# Shaping a minibinder for YqfC

A methionine stands out on one strand of the target, the Clostridium sporulation protein YqfC: it offers a binder both a flexible, greasy side chain and a backbone available for hydrogen bonding.

Target sequence: MSRLERNKESKLEKLDIPKDIVLSFPKIEIIGRNEIRIENHKGIIIFDKQEIKLKTKVGVLKILGDNFNLLFMGGETLIIEGDLKSLEYEGGK

Starting minibinder, 88 residues: MEEEISEKELDVAIALIFNFDDFQPEKKIEVAIEQIEKVKEQPPEELKEKVKERIEKYKKKPIGVRIPKEYNEFAFEFYKELVKEANQ

A model of the two together, with the target as the first chain:
């Protein structure tokens, strides 16, 4: 899929292994059912009013709801407001 | 057809391109100009200069952009053009 992701990972050799892996995991914060903050995503696949899909190191994250708006976007951080219905890792590939 | 791109819309467009992972850095400038011209009218040389500055700044320090509600329609429309470009 993305050659850029593989190249970036191969060039991050300053610190080794367990901490680098944990720091690259997605972090998801949900405030009430109306605000979702995602850190360490690896790219947006779908961005729509009812659906947001993100690549992550541990799988594709699927977020379903209504009236989604982006509040913030930068680096590997995304903050979304809207009516959250479900959040799941997409099964099966 | 919309008027010229605003500075905030340009910031949103660049952030979207960097969060959409299918483009190499050099192609990001071309993609940005091409996709912005599909949704806004802008002189090509002026737009190229503005886009180039933002891409270089973002590469060194990916400072995020806050997106007010009135700019979300632009963000959704611009994202749709990015998907078309990536899938061709």
């Amino acid at each position: 899929m993305s050659r850029l992701e593989r190249n970036k990972e191969s060039k991050l050799e300053k610190l080794d292994i367990p901490k680098d892996i944990v720091l690259s995991f997605p972090k998801i914060e949900i405030i009430g059912r109306n605000e979702i903050r995602i850190e360490n995503h690896k790219g947006i696949i779908i961005f729509d009013k009812q659906e947001i899909k993100l690549k992550t190191k541990v799988g594709v994250l699927k977020i379903l709801g209504d009236n989604f708006n982006l509040l913030f976007m930068g680096g590997e951080t995304l903050i979304i407001e809207g009516d959250l219905k479900s959040l799941e890792y997409e099964g099966g590939k | 057809m919309e008027e010229e791109i605003s500075e905030k819309e340009l910031d949103v467009a660049i952030a979207l391109i960097f969060n959409f992972d299918d483009f190499q850095p050099e192609k990001k400038i071309e993609v940005a100009i091409e996709q912005i011209e599909k949704v806004k009218e802008q002189p090509p040389e002026e737009l190229k200069e503005k886009v180039k500055e933002r891409i270089e700044k973002y590469k060194k320090k990916p400072i995020g952009v806050r997106i007010p509600k009135e700019y979300n329609e632009f963000a959704f429309e611009f994202y749709k053009e990015l998907v078309k470009e990536a899938n061709q």

That methionine is target M73. At the start, binder L16, N19 and I67 rest against it, while binder V65 and I67 form backbone hydrogen bonds with target M73 and L71, respectively. The binder's fourth helix covers target F47.

All structures and effects on binding here are computed, not measured. Each trial alters the running best, initially the starting design.

## Trial 1

Could G64Q with I67Y give the binder a tighter hold?

Prediction: No, a far looser one. Binder G64, on a strand, originally grazes target F72, M73 and G74, while loop residue I67 meets target L70 and M73. The variant cannot be placed reliably, so crowding by the larger side chains is only a possibility.

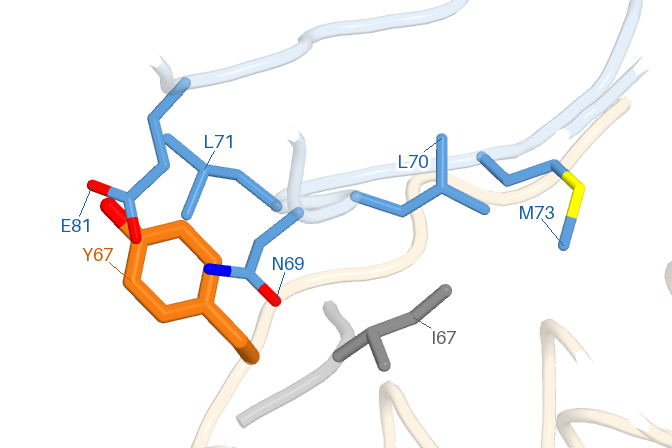
I67Y overlaid on the earlier pose near target L70, L71 and M73, with the old side chain gray, the new one orange and target residues blue. Here and below, any dashes link polar atoms that lie close in one sampled model; the description keeps to bonds found in a majority of the models.

## Trial 2

Do D21H, I67Y and F76A weaken binding?

Prediction: Yes, greatly. The changes remove the charge that pairs with target K55, enlarge binder position 67 and delete the ring lying against target F47, D48 and K49. Any could matter, and no dependable pose emerges.

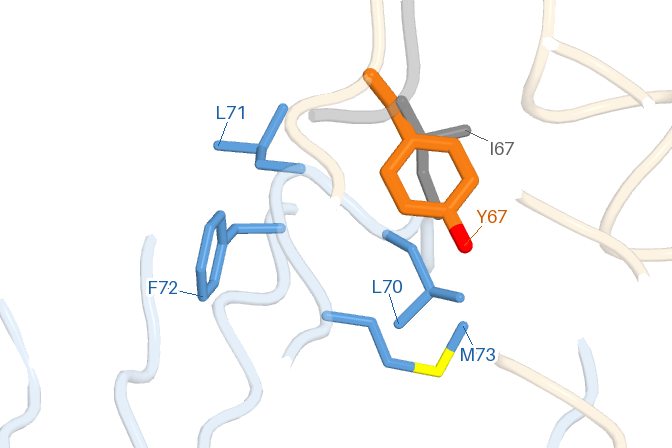
I67Y beside target L70, L71, F72 and M73.

## Trial 3

Is binding better after L16I and F76I, or not?

Prediction: It is worse. Binder L16 and F76, on the first and fourth helices, both touch target F47 beforehand. Isoleucine is also hydrophobic, so shape may be the problem, but the new contacts are uncertain.

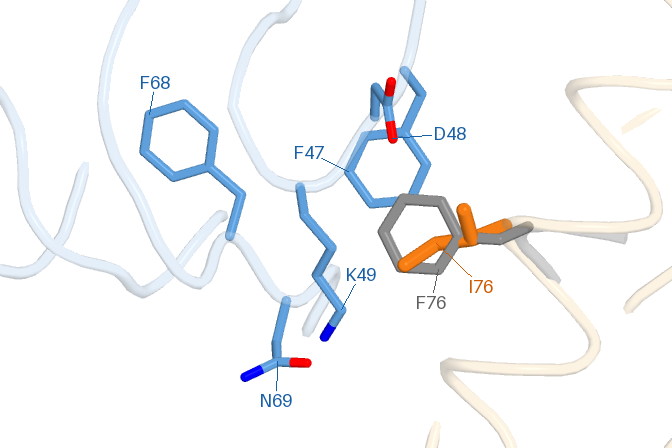
F76I beside target F47, D48 and K49.

## Trial 4

Would A15N disrupt binding?

Prediction: No, it enhances binding and becomes the running best. In the first helix, binder A15 skims target M73, whereas N15 has no lasting contact. The pose shifts: binder N19 leaves target H41 to touch G74 and hydrogen-bond to the G75 backbone, binder I67 gains packing against target L71, and binder L16 loses target F47. The benefit seems to come from this repositioning.

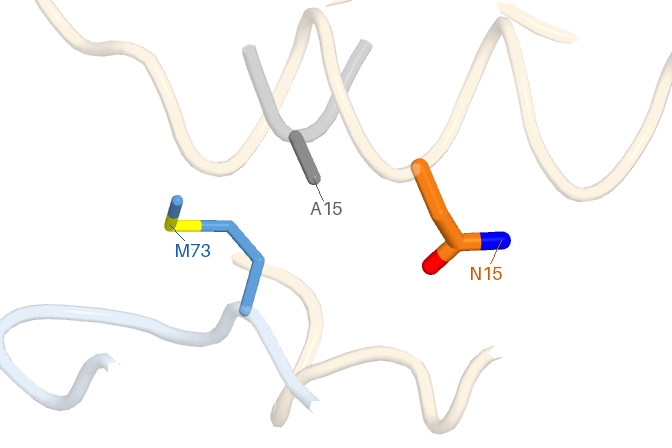
A15N beside target M73.

## Trial 5

Would F20T with G64A make a stronger or weaker binder?

Prediction: Weaker. Binder position 20, in the first helix, has no stable target contact either way. Binder A64 now presses on target F72, perhaps adding a methyl group where the chains need to lie close.

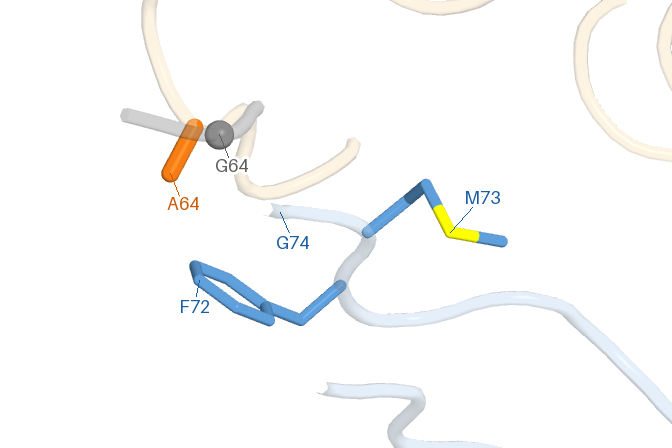
G64A beside target F72, M73 and G74.

## Trial 6

Could G64A with I67V tighten the hold?

Prediction: No, it loosens. Binder V67, though shorter, keeps the packing against target L70 and L71 and the backbone bond to L71. The visible difference is binder A64 meeting target F72, though this pair cannot separate the two effects.

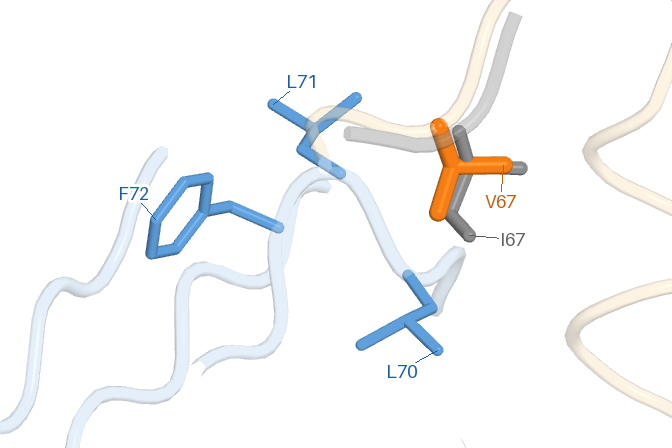
I67V beside target L70, L71 and F72.

## Trial 7

Do K57E and G64A weaken binding?

Prediction: Yes, severely. Binder A64 again leans on target F72. K57E reverses a charge in the third helix, with neither side chain engaging the target, so the contacts leave the size of the loss unexplained.

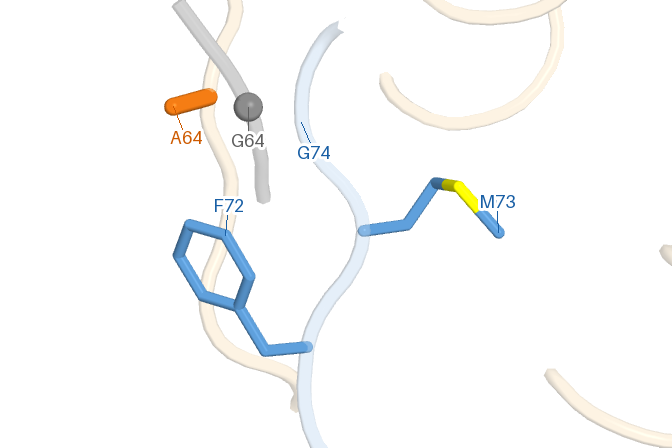
G64A near target F72, M73 and G74.

## Trial 8

Is binding better after G64A and V83S?

Prediction: No, far worse, with no trustworthy pose. Binder V83, in the fourth helix, normally covers target I44, I45, I46 and F47. Small, polar serine probably suits that greasy stretch poorly, although G64A may share the blame.

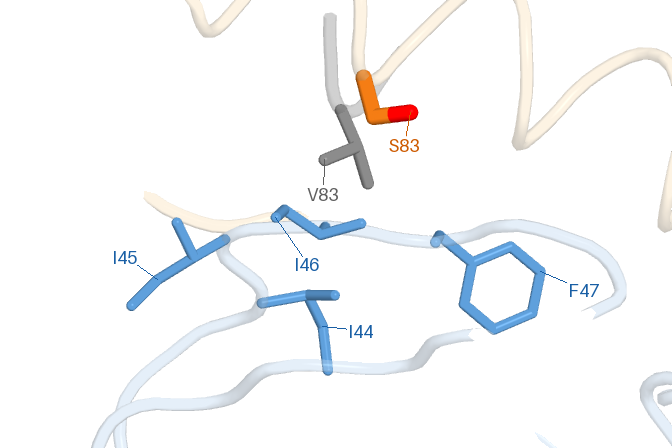
V83S overlaid on the earlier pose, beside target I44, I45, I46 and F47.

## Trial 9

Would Q24P, G64A and I67V disrupt binding?

Prediction: Yes, binding suffers. Binder loop position 24 has no persistent target contact before or after, and V67 preserves isoleucine's partners. Suspicion again falls on binder A64 against target F72.

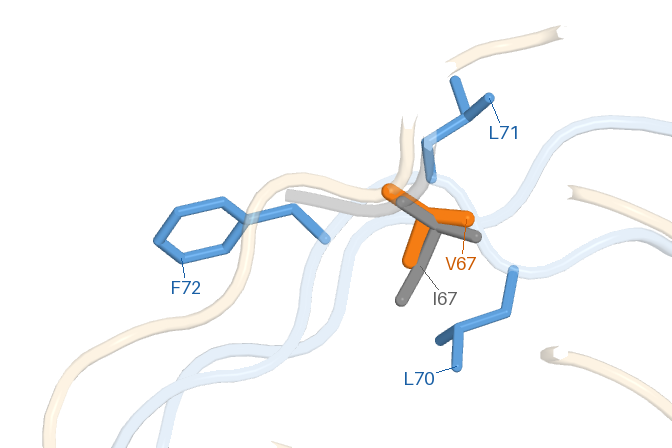
I67V near target L70, L71 and F72.

## Trial 10

With E9D, K28M and I67V, is the binder stronger or weaker?

Prediction: Weaker. Binder positions 9 and 28, in the first and second helices, stay out of steady contact, and V67 still holds target L70 and L71. The contacts do not explain the decline.

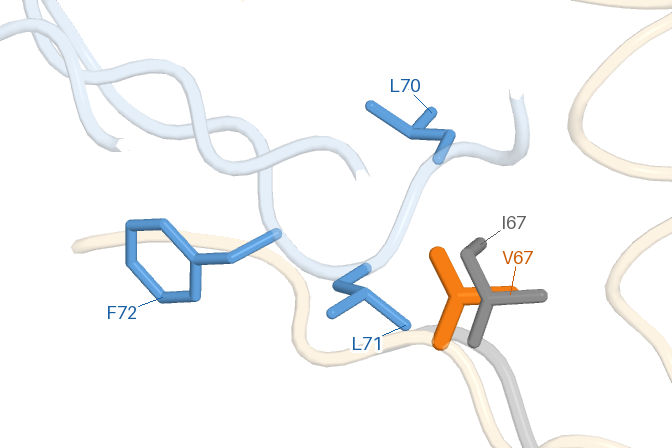
I67V with target L70, L71 and F72.

## Trial 11

Could G64A alone give a tighter hold?

Prediction: No, a looser one, which isolates the alanine's cost. Binder A64 packs against target F72, while binder N87 loses its hydrogen bond to the target I44 backbone. Glycine, lacking a side chain, may permit a fit that even a methyl group disturbs.

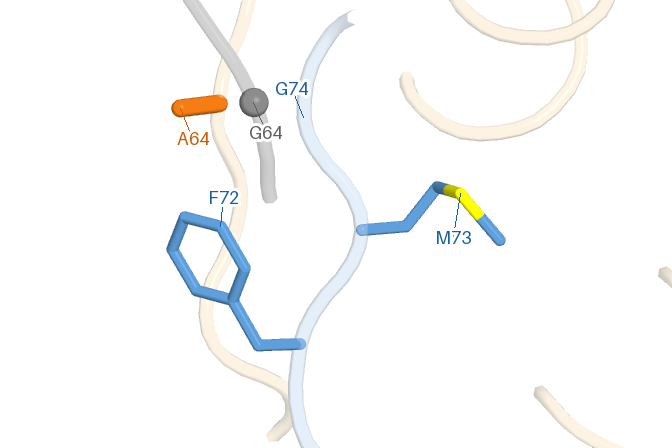
G64A with target F72, M73 and G74.

## Trial 12

Do V12I and V39I weaken binding?

Prediction: No, they strengthen it, and both join the running best. Neither position, in the first and second helices, steadily touches the target, but binder N19 trades packing on target M73 for G75. The larger side chains may adjust the binder's internal packing; their separate contributions are unknown.

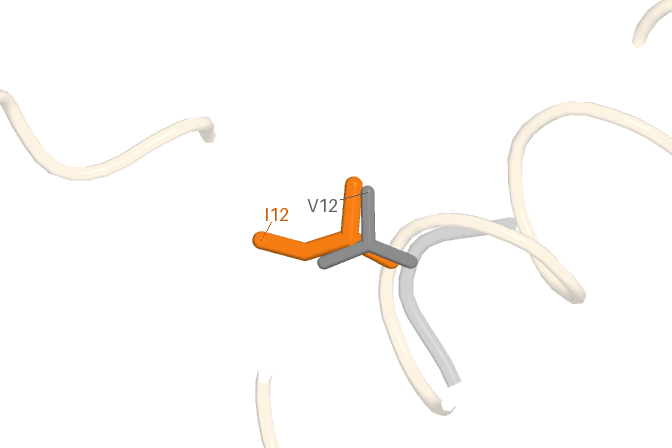
V12I, with no target residue close enough to draw.

## Trial 13

Is binding better after Y79F, or not?

Prediction: About the same, so Y79 stays. In the fourth helix, binder F79 retains target I44, F47 and M73 and adds L70. Binder N19 and F76 lose packing against target G75 and N69, respectively. The ring appears sufficient without its hydroxyl.

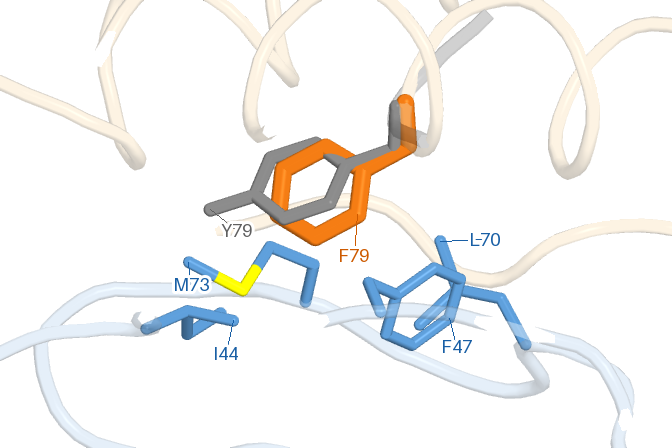
Y79F among target I44, F47, L70 and M73.

## Trial 14

Would G64L, I67W and E77D disrupt binding?

Prediction: Yes, badly. Binder L64 reaches target F72 and binder W67 still touches target L70 and L71, but the backbone bonds to target L71 and M73 disappear, as does binder N87's bond to target I45. Bulk plausibly pries the paired backbones apart. Binder position 77, in the fourth helix, has no regular target partner.

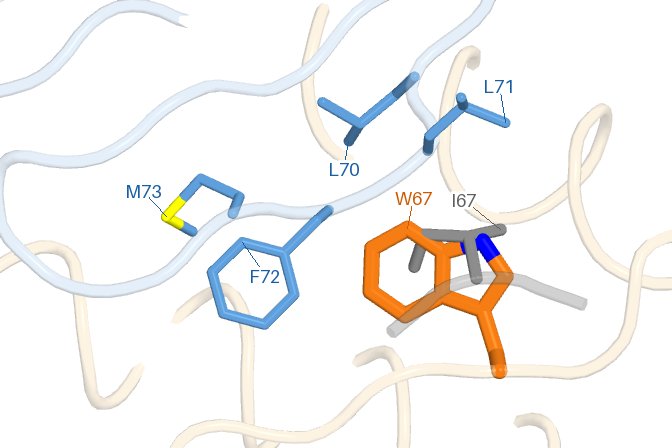
I67W beside target L70, L71, F72 and M73.

## Trial 15

Would G64A with I67V make the updated running best stronger or weaker?

Prediction: Weaker again. Binder V67 keeps its contacts, A64 meets target F72, and binder N19 packs against target M73 instead of G75. The two added isoleucines apparently do not rescue this pair.

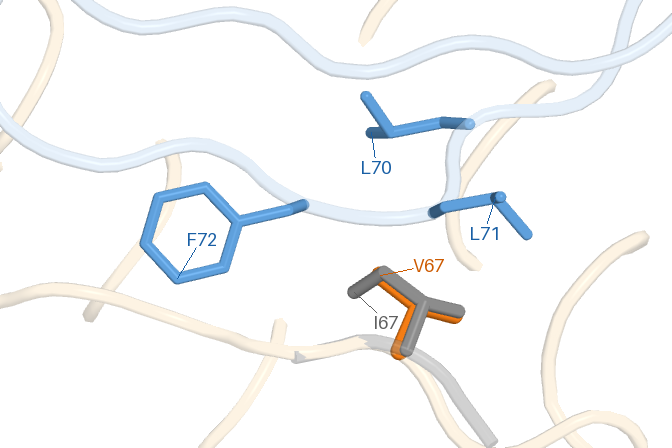
I67V next to target L70, L71 and F72.

## Trial 16

Could I17L, Q24P and I67V tighten the hold?

Prediction: Yes, and all three enter the running best. Binder V67 retains its contacts with target L70 and L71, while binder positions 17 and 24 still make no consistent ones. Leucine might favor the first helix and proline might stiffen the loop, but the contacts offer no explanation. Q24P and I67V also occur in losing combinations, and no single change can be credited.

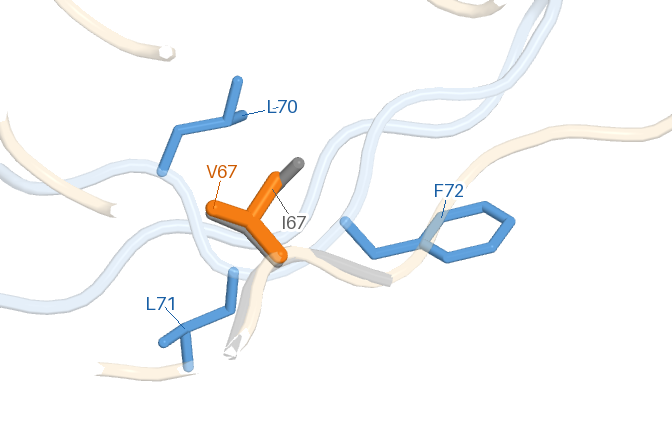
I67V alongside target L70, L71 and F72.

## Trial 17

Do I5L and P43S weaken binding?

Prediction: Yes, they do. Both sit in binder loops without sustained target contact, and binder L16 even gains target L70. Losing proline might loosen the fold, but the contacts do not account for the result.

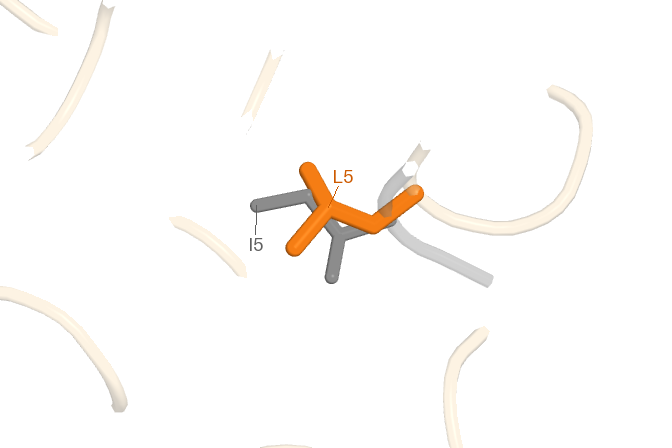
I5L, with no target residue near enough to show.

## Trial 18

Is binding better after P25E and G64A?

Prediction: No, much worse. Binder A64 meets target F72, while binder position 25, in the second helix, remains without a steady partner. The pose shifts: binder N19 gives up packing on target G74 and G75 and bonds to H41 again, and binder L16 regains target F47. This partial return toward the starting arrangement may contribute to the loss.

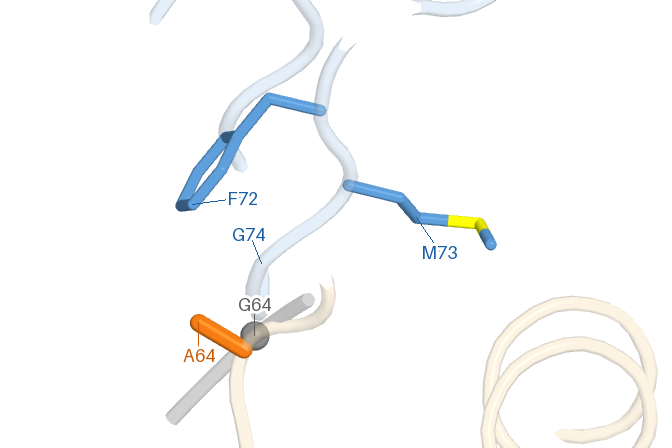
G64A next to target F72, M73 and G74.

## What does this target want from a binder?

The overall best comes from trial 16. It carries V12I, A15N, I17L, Q24P, V39I and I67V, has a confidently modelled interface, and is predicted to bind far better than the start.

Final sequence: MEEEISEKELDIAINLLFNFDDFPPEKKIEVAIEQIEKIKEQPPEELKEKVKERIEKYKKKPIGVRVPKEYNEFAFEFYKELVKEANQ

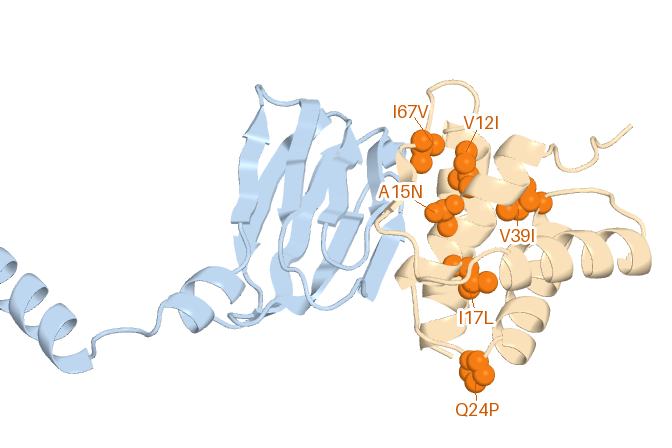
The final complex, with the target pale blue, the binder pale orange and side chains that differ from the start as orange spheres.

The predictions favor backbone pairing from binder V65 and position 67 to target M73 and L71, with glycine at binder position 64 and valine or isoleucine at 67. Nearby, hydrophobic binder L16 covers target M73, and polar binder N19 bonds to the target G75 backbone, a bond that arrives with A15N.

Around target F47, they favor aromatic binder residues at 76 and 79, with tyrosine or phenylalanine serving at 79, and a hydrophobic V83. Polar residues complete this helix's face: binder N72 touches target N69, binder K80 forms a salt bridge with target D48, and binder N87 bonds to the target I45 backbone.

Positions without direct contact deserve attention too, since every predicted gain includes one. The predictions argue against a side chain at binder position 64 and, less certainly because those changes come in groups, against large rings at 67, losing the ring at 76 or a polar residue at 83.